User: The target is Enhancer of rudimentary homolog.

Target sequence: MSHTILLVQPTKRPEGRTYTDYESVNGCMEGVCKLYEEHWKRMNPNSPSITYNISQLCDFIDDVADLSCFVYQADTQTYQPYNKDWIKEKIDMLLC

Starting binder sequence: QNLSLINKKPVYILILRKKDETHYLLIFKDGENYIVNEAKYKEGKSKGKSPKYEGAKDLYKIDKESLKELFEKYKDYELVFEEQ

Predicted starting complex, target first:
Amino acid sequence: MSHTILLVQPTKRPEGRTYTDYESVNGCMEGVCKLYEEHWKRMNPNSPSITYNISQLCDFIDDVADLSCFVYQADTQTYQPYNKDWIKEKIDMLLC
Amino acid sequence: QNLSLINKKPVYILILRKKDETHYLLIFKDGENYIVNEAKYKEGKSKGKSPKYEGAKDLYKIDKESLKELFEKYKDYELVFEEQ
């Protein structure tokens, strides 16, 4: 398990930056999915259920102004930074 | 080998974004001192693949006085997170 820190800036406004931490990379990736699900619910408030595909989620990630995570590496005892492309790849692996 | 960041949360994060690379400082509180995790990340030509992490990794401890000097040294970095 690798402690993972997620930085999100939803728009170009830096005031909207948030920090969240997770016990694992998979927990963090699930957190990114939940972020999109909350966005989706705001856009579809009368829908009784949520359905989306990986392409829609990836488009959402691409549209976020900044999305980065930092993953704890036990072998070096440091955090490694990772970008949107890495995050999309890990989510794809998680959902497939 | 007494510096460990496991289950610690940063109190400051500083970023400098360049064309081909991004530099990070993650700063953690350790009692009255601070632990600094410096890293840099090179943007790869990795369309459809994970970008390769490339850069120096430094983990070191400083006191509050040295923290002020660190902020001055890295004043061109953007402070993207600060715990209140």

Model: Every structure and every effect on binding described here is a computed prediction, not a measurement.

User: What does R17→W do in the binder's first strand?

Model: Predicted binding is essentially unchanged, so the starting design remains the incumbent. The binder's R17 forms a salt bridge with target D66, whereas tryptophan only grazes D66 and the target's own R17. The contacts don't explain why losing the charge pair costs so little.

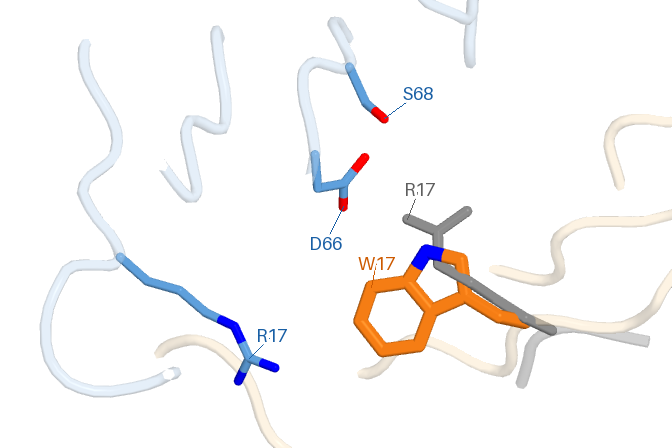
R17→W near target R17, D66 and S68, with the old side chain gray, the new one orange and target residues blue. Each close-up shows one of several predicted models, with close polar atoms joined by dashes; the text goes by what most predictions agree on, which may be fewer bonds.

User: And L26→Y, in the second strand?

Model: This variant comes out behind in the prediction. L26 rests against target F70 and Y79, but with tyrosine the binder has no reliable placement. A larger side chain with a polar tip may fit poorly against those two rings.

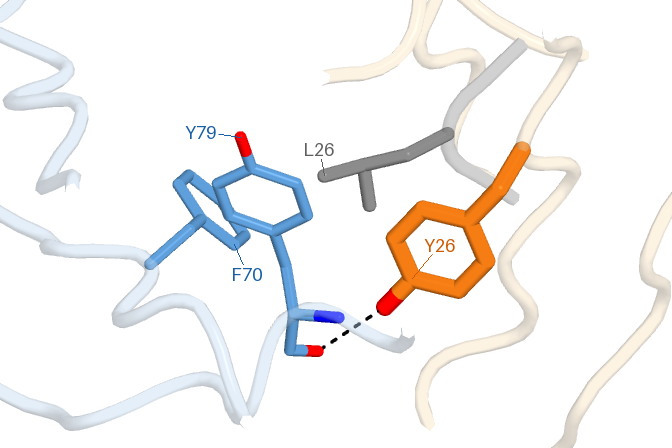
L26→Y with target F70 and Y79.

User: How about L26→H at the same position?

Model: Predicted affinity decreases sharply, and the binding arrangement is again uncertain. Histidine and tyrosine both put a flat ring with polar atoms in place of a branched hydrocarbon, which suggests that target F70 and Y79 prefer a compact, nonpolar partner. L26 stays.

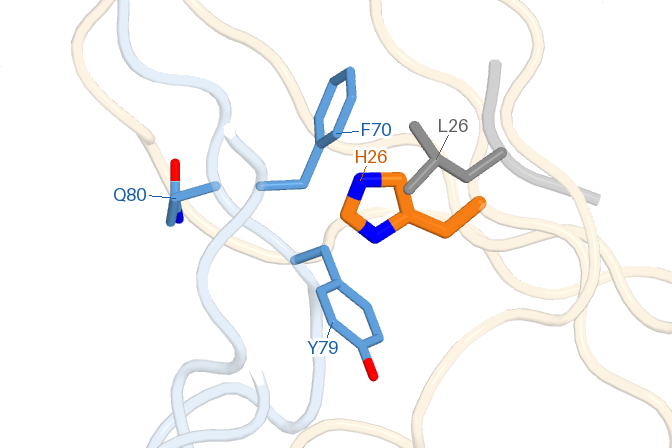
L26→H laid onto the incumbent's pose, with target F70, Y79 and Q80.

User: What happens with the loop edit E43→F?

Model: It is predicted to destabilize the complex. E43 hydrogen-bonds to N83 in a target loop, which a phenylalanine side chain cannot do. The variant has no dependable pose, so blaming the missing bond is an inference.

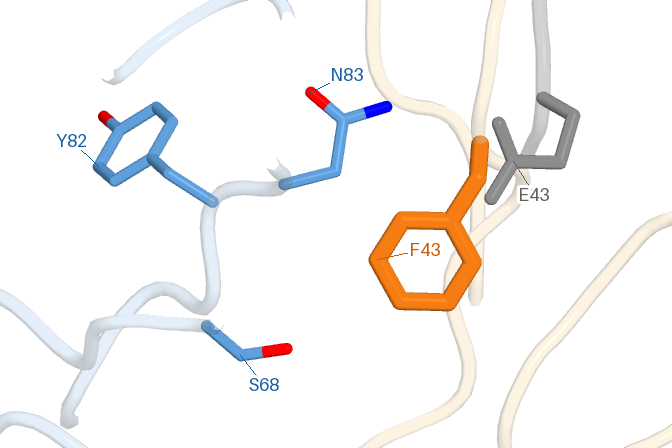
E43→F with target S68, Y82 and N83.

User: What about L5→M, near the binder's N-terminus?

Model: The prediction puts it about level with the incumbent, and it is not carried forward. L5 lies against target Y72 and Y79 and makes a backbone hydrogen bond to Y79. Methionine holds no consistent contact, and binder K9 loses its salt bridge to target D21. Why these losses leave the outcome unmoved is unclear.

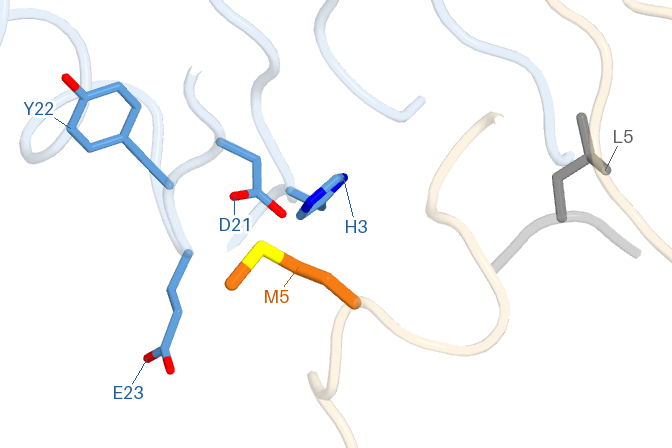
L5→M with the old binder laid onto the new pose, showing target H3, D21, Y22 and E23.

User: How does Y24→K fare, in the second strand?

Model: Predicted binding is reduced. Y24 covers target F70 and P81, while the lysine variant settles into no trustworthy pose. A flexible, charged chain is probably a poor substitute for a broad ring on that nonpolar surface.

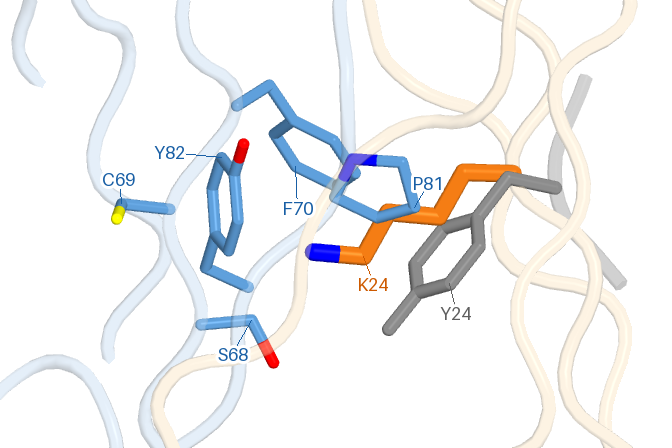
Y24→K laid onto the incumbent's pose, with target S68, C69, F70, P81 and Y82.

User: And N37→Q, in the third strand?

Model: It is predicted to stabilize the complex and becomes the incumbent. Both residues sit against target T78 and hydrogen-bond to the backbone of target Y79, so the contacts alone don't account for the gain. Glutamine's extra methylene may let the amide reach that backbone with better geometry.

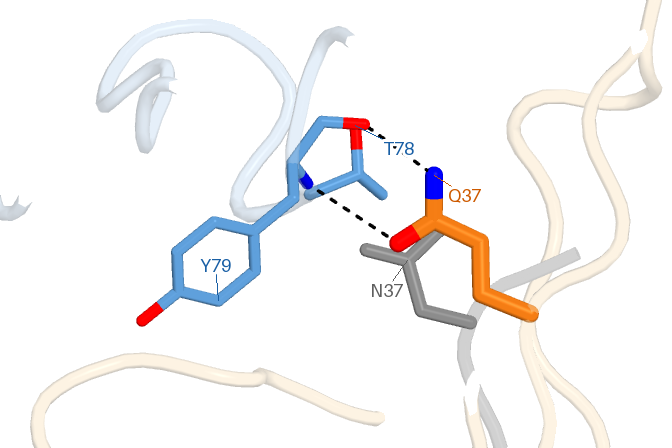
N37→Q with target T78 and Y79.

User: With Q37 in place, what does R17→W do?

Model: Here it comes out behind in the prediction. Tryptophan cannot keep arginine's salt bridge to target D66, and the binder's position becomes uncertain. The same edit made no clear difference in the starting design, so its cost may depend on the rest of the binder.

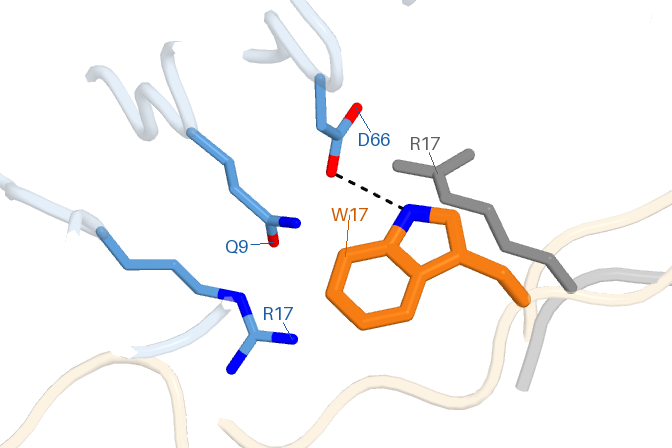
R17→W with target Q9, R17 and D66.

User: What comes of Y41→I, further along the third strand?

Model: Predicted affinity increases greatly, making this variant the incumbent. Y41 leans on target P81 and Y82, while isoleucine touches Y82 and N83. Binder Q37 also loses contact with target T78, and binder K57 with target T76. These shifts don't readily explain so large a gain. Isoleucine is smaller and, being β-branched, well suited to a strand, so it may help the binder seat itself.

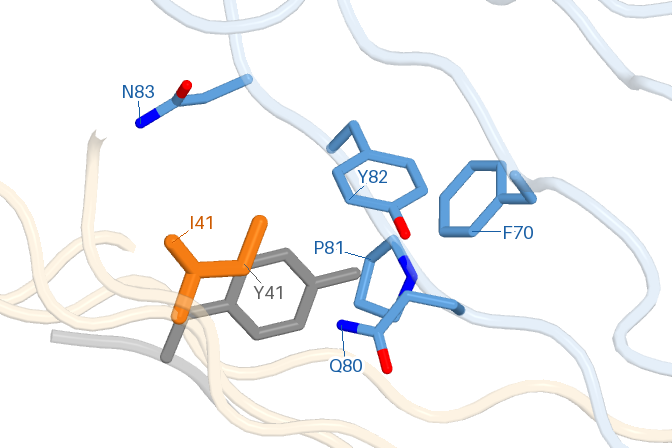
Y41→I with target F70, Q80, P81, Y82 and N83.

User: What about I6→E, in the N-terminal loop?

Model: Predicted binding is improved, and E6 joins Q37 and I41 in the incumbent. Like isoleucine, glutamate rests on target Y72, but the residue now also makes a backbone hydrogen bond to it. Elsewhere, binder R17 gains a hydrogen bond to target S68. Since the new bond at position 6 uses the main chain, the benefit may come from how the loop lies rather than from the charge.

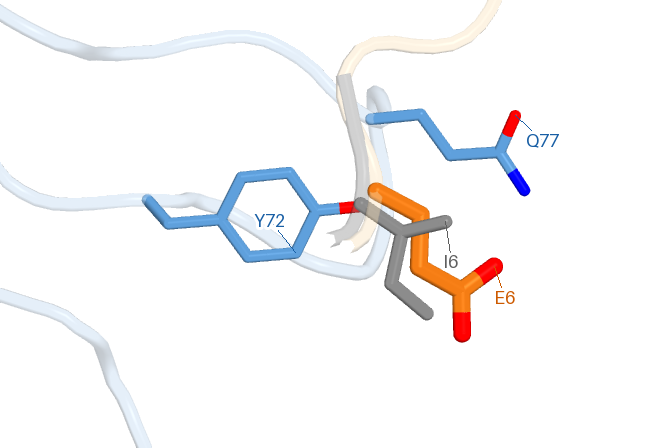
I6→E with target Y72 and Q77.

User: How does R17→W behave in this incumbent?

Model: It is predicted to destabilize the complex. The binder's arginine now has both the salt bridge to target D66 and the hydrogen bond to target S68, whereas tryptophan keeps no lasting contact. A long, positively charged hydrogen-bond donor seems better matched to that polar pair.

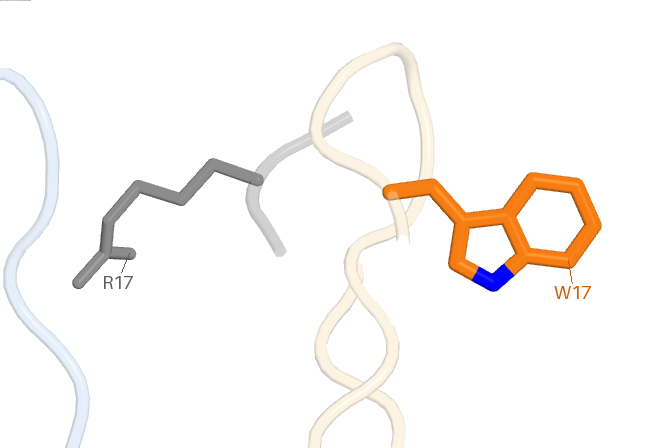
R17→W with the old binder laid onto the new pose, where no target residue is close enough to be drawn.

User: And the loop edit Y53→A?

Model: That variant comes out far behind in the prediction. Y53 hydrogen-bonds to target T78 and lies across target Q80 and P81. With alanine, no convincing pose emerges, plausibly because a methyl group replaces neither the ring's surface nor its hydroxyl.

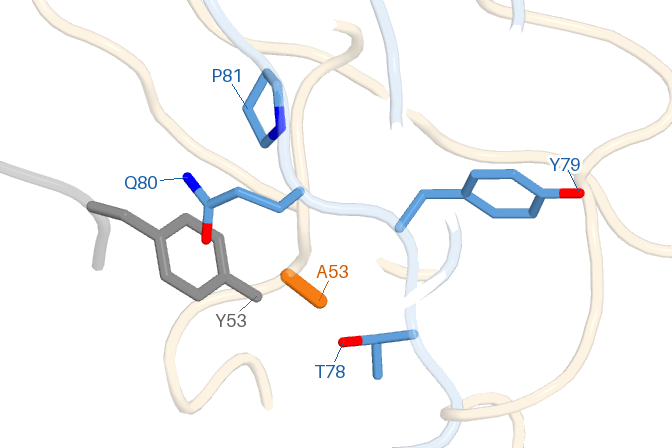
Y53→A laid onto the incumbent's pose, with target T78, Y79, Q80 and P81.

User: What does I15→E do in the first strand?

Model: Predicted affinity decreases steeply. I15 only brushes target D66 and S68, yet glutamate leaves the binder without a clear placement. A negative charge beside D66 could be repelled, or the edit could unsettle the binder's own strand. A lightly contacting position is not necessarily free to change.

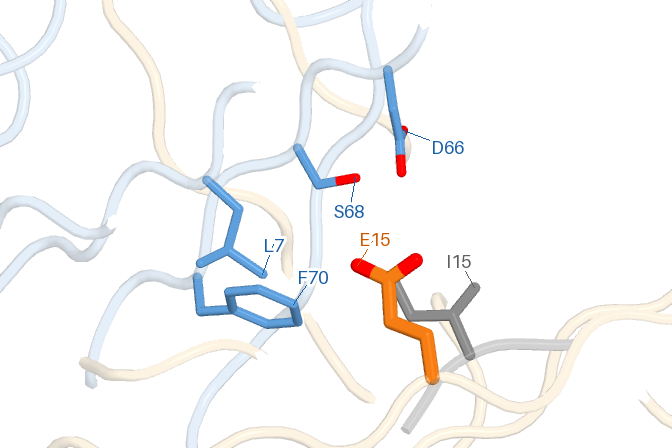
I15→E laid onto the incumbent's pose, with target L7, D66, S68 and F70.

User: How about P10→L, in the loop before that strand?

Model: Predicted binding is reduced. Proline touches target I5, while leucine reaches both I5 and Y19, and binder V80 picks up target L7. However, binder K8 loses its backbone hydrogen bond to target Y79, and binder K9 loses both its contact with target H3 and its salt bridge to target D21. Proline's rigidity probably holds the loop in shape for those neighbors, which may be worth more than the added packing.

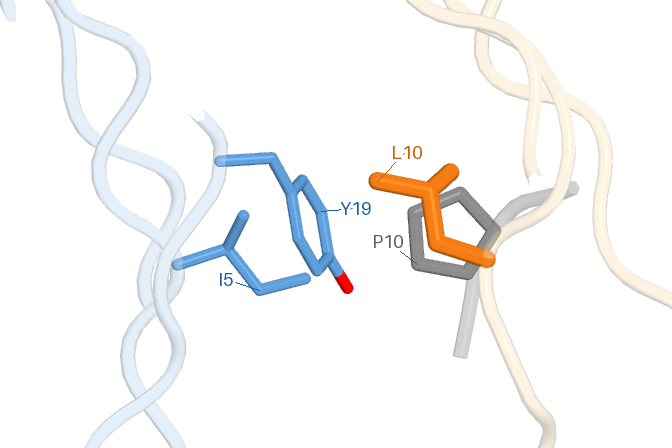
P10→L with target I5 and Y19.

User: What is the effect of S50→T, another loop edit?

Model: Predicted affinity stays about the same, so the incumbent keeps S50. Serine has no persistent contact with the target, while threonine touches target Y82. That small addition apparently contributes little.

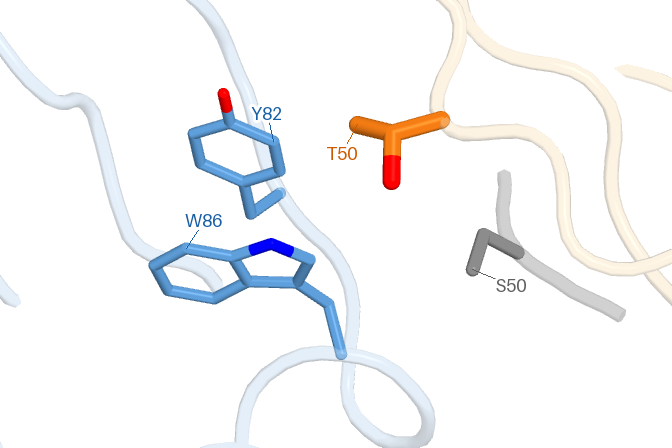
S50→T with the old binder laid onto the new pose, showing target Y82 and W86.

User: And F28→V, in the second strand?

Model: The edit is predicted to destabilize the complex severely. F28 sits against target Y79, but valine makes no regular contact with the target. Binder R17 also loses its hydrogen bond to target S68, although binder I13 gains contact with target Y19. Valine is likely too short to replace the ring-to-ring packing, so being hydrophobic is not enough.

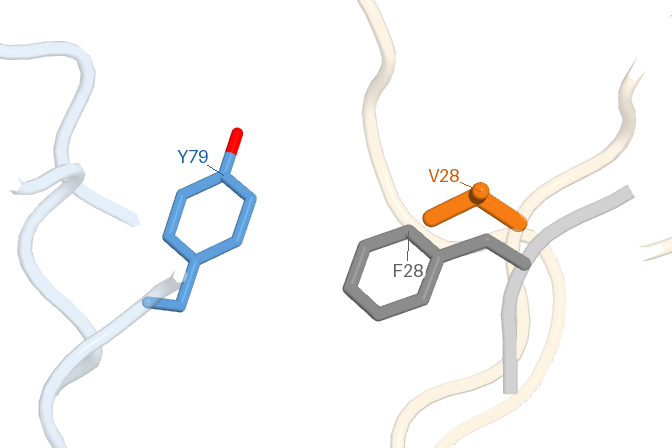
F28→V with target Y79.

User: What happens with R17→H?

Model: It comes out far behind in the prediction. In place of arginine's bonds to target D66 and S68, histidine merely skims target Q9 and D66. Binder L5 also loses contact with target T78, and binder K9 with target H3. Histidine is shorter and mostly uncharged at neutral pH, so like tryptophan it probably cannot offer D66 what arginine does.

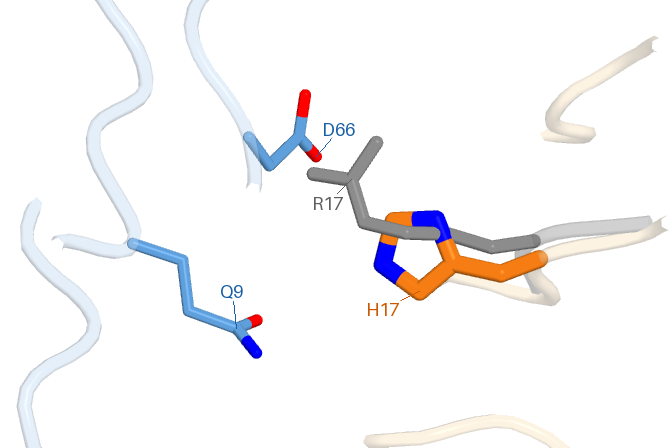
R17→H with the old binder laid onto the new pose, showing target Q9 and D66.

User: Which design is best overall?

Model: The incumbent carrying I6→E/N37→Q/Y41→I. It comes out far ahead of the starting design in the prediction, and its interface is modelled with confidence.

Final binder sequence: QNLSLENKKPVYILILRKKDETHYLLIFKDGENYIVQEAKIKEGKSKGKSPKYEGAKDLYKIDKESLKELFEKYKDYELVFEEQ

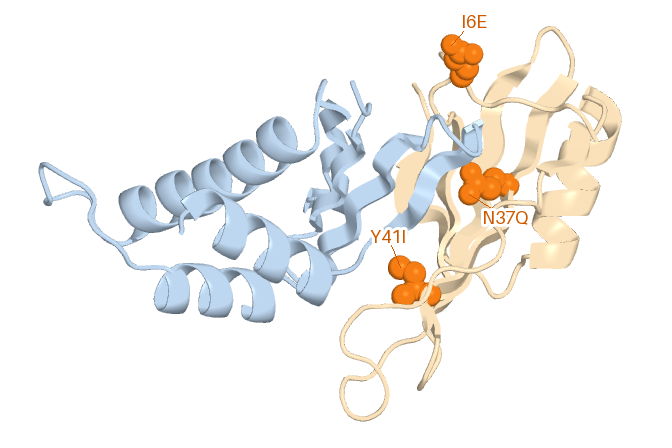
The whole final complex, with the target pale blue, the binder pale orange and the side chains that differ from the start as orange spheres.

User: So what does this target want from a binder?

Model: The predictions favor close nonpolar packing on the target's strands at F70, Y79 and P81. On the binder, that means aromatic rings at 24 and 28, a compact leucine at 26, and a tyrosine at 53 that can also hydrogen-bond to target T78. At 41, which lies against target P81 in the final model, isoleucine is strongly preferred to tyrosine.

Around this core, they favor well-placed polar groups on the binder: glutamine at 37 for the backbone of target Y79, arginine at 17 for target D66 and S68, and glutamate at 43 for target N83. The N-terminal loop does best with glutamate at 6, whose backbone bonds to target Y72, and proline at 10.

The predictions argue against shrinking binder F28 or Y53, putting polar rings at 26, introducing lysine at 24 or glutamate at 15, and replacing R17 or E43 with a ring. Extra contacts alone are no guide, since those at binder positions 10 and 50 bring no predicted gain.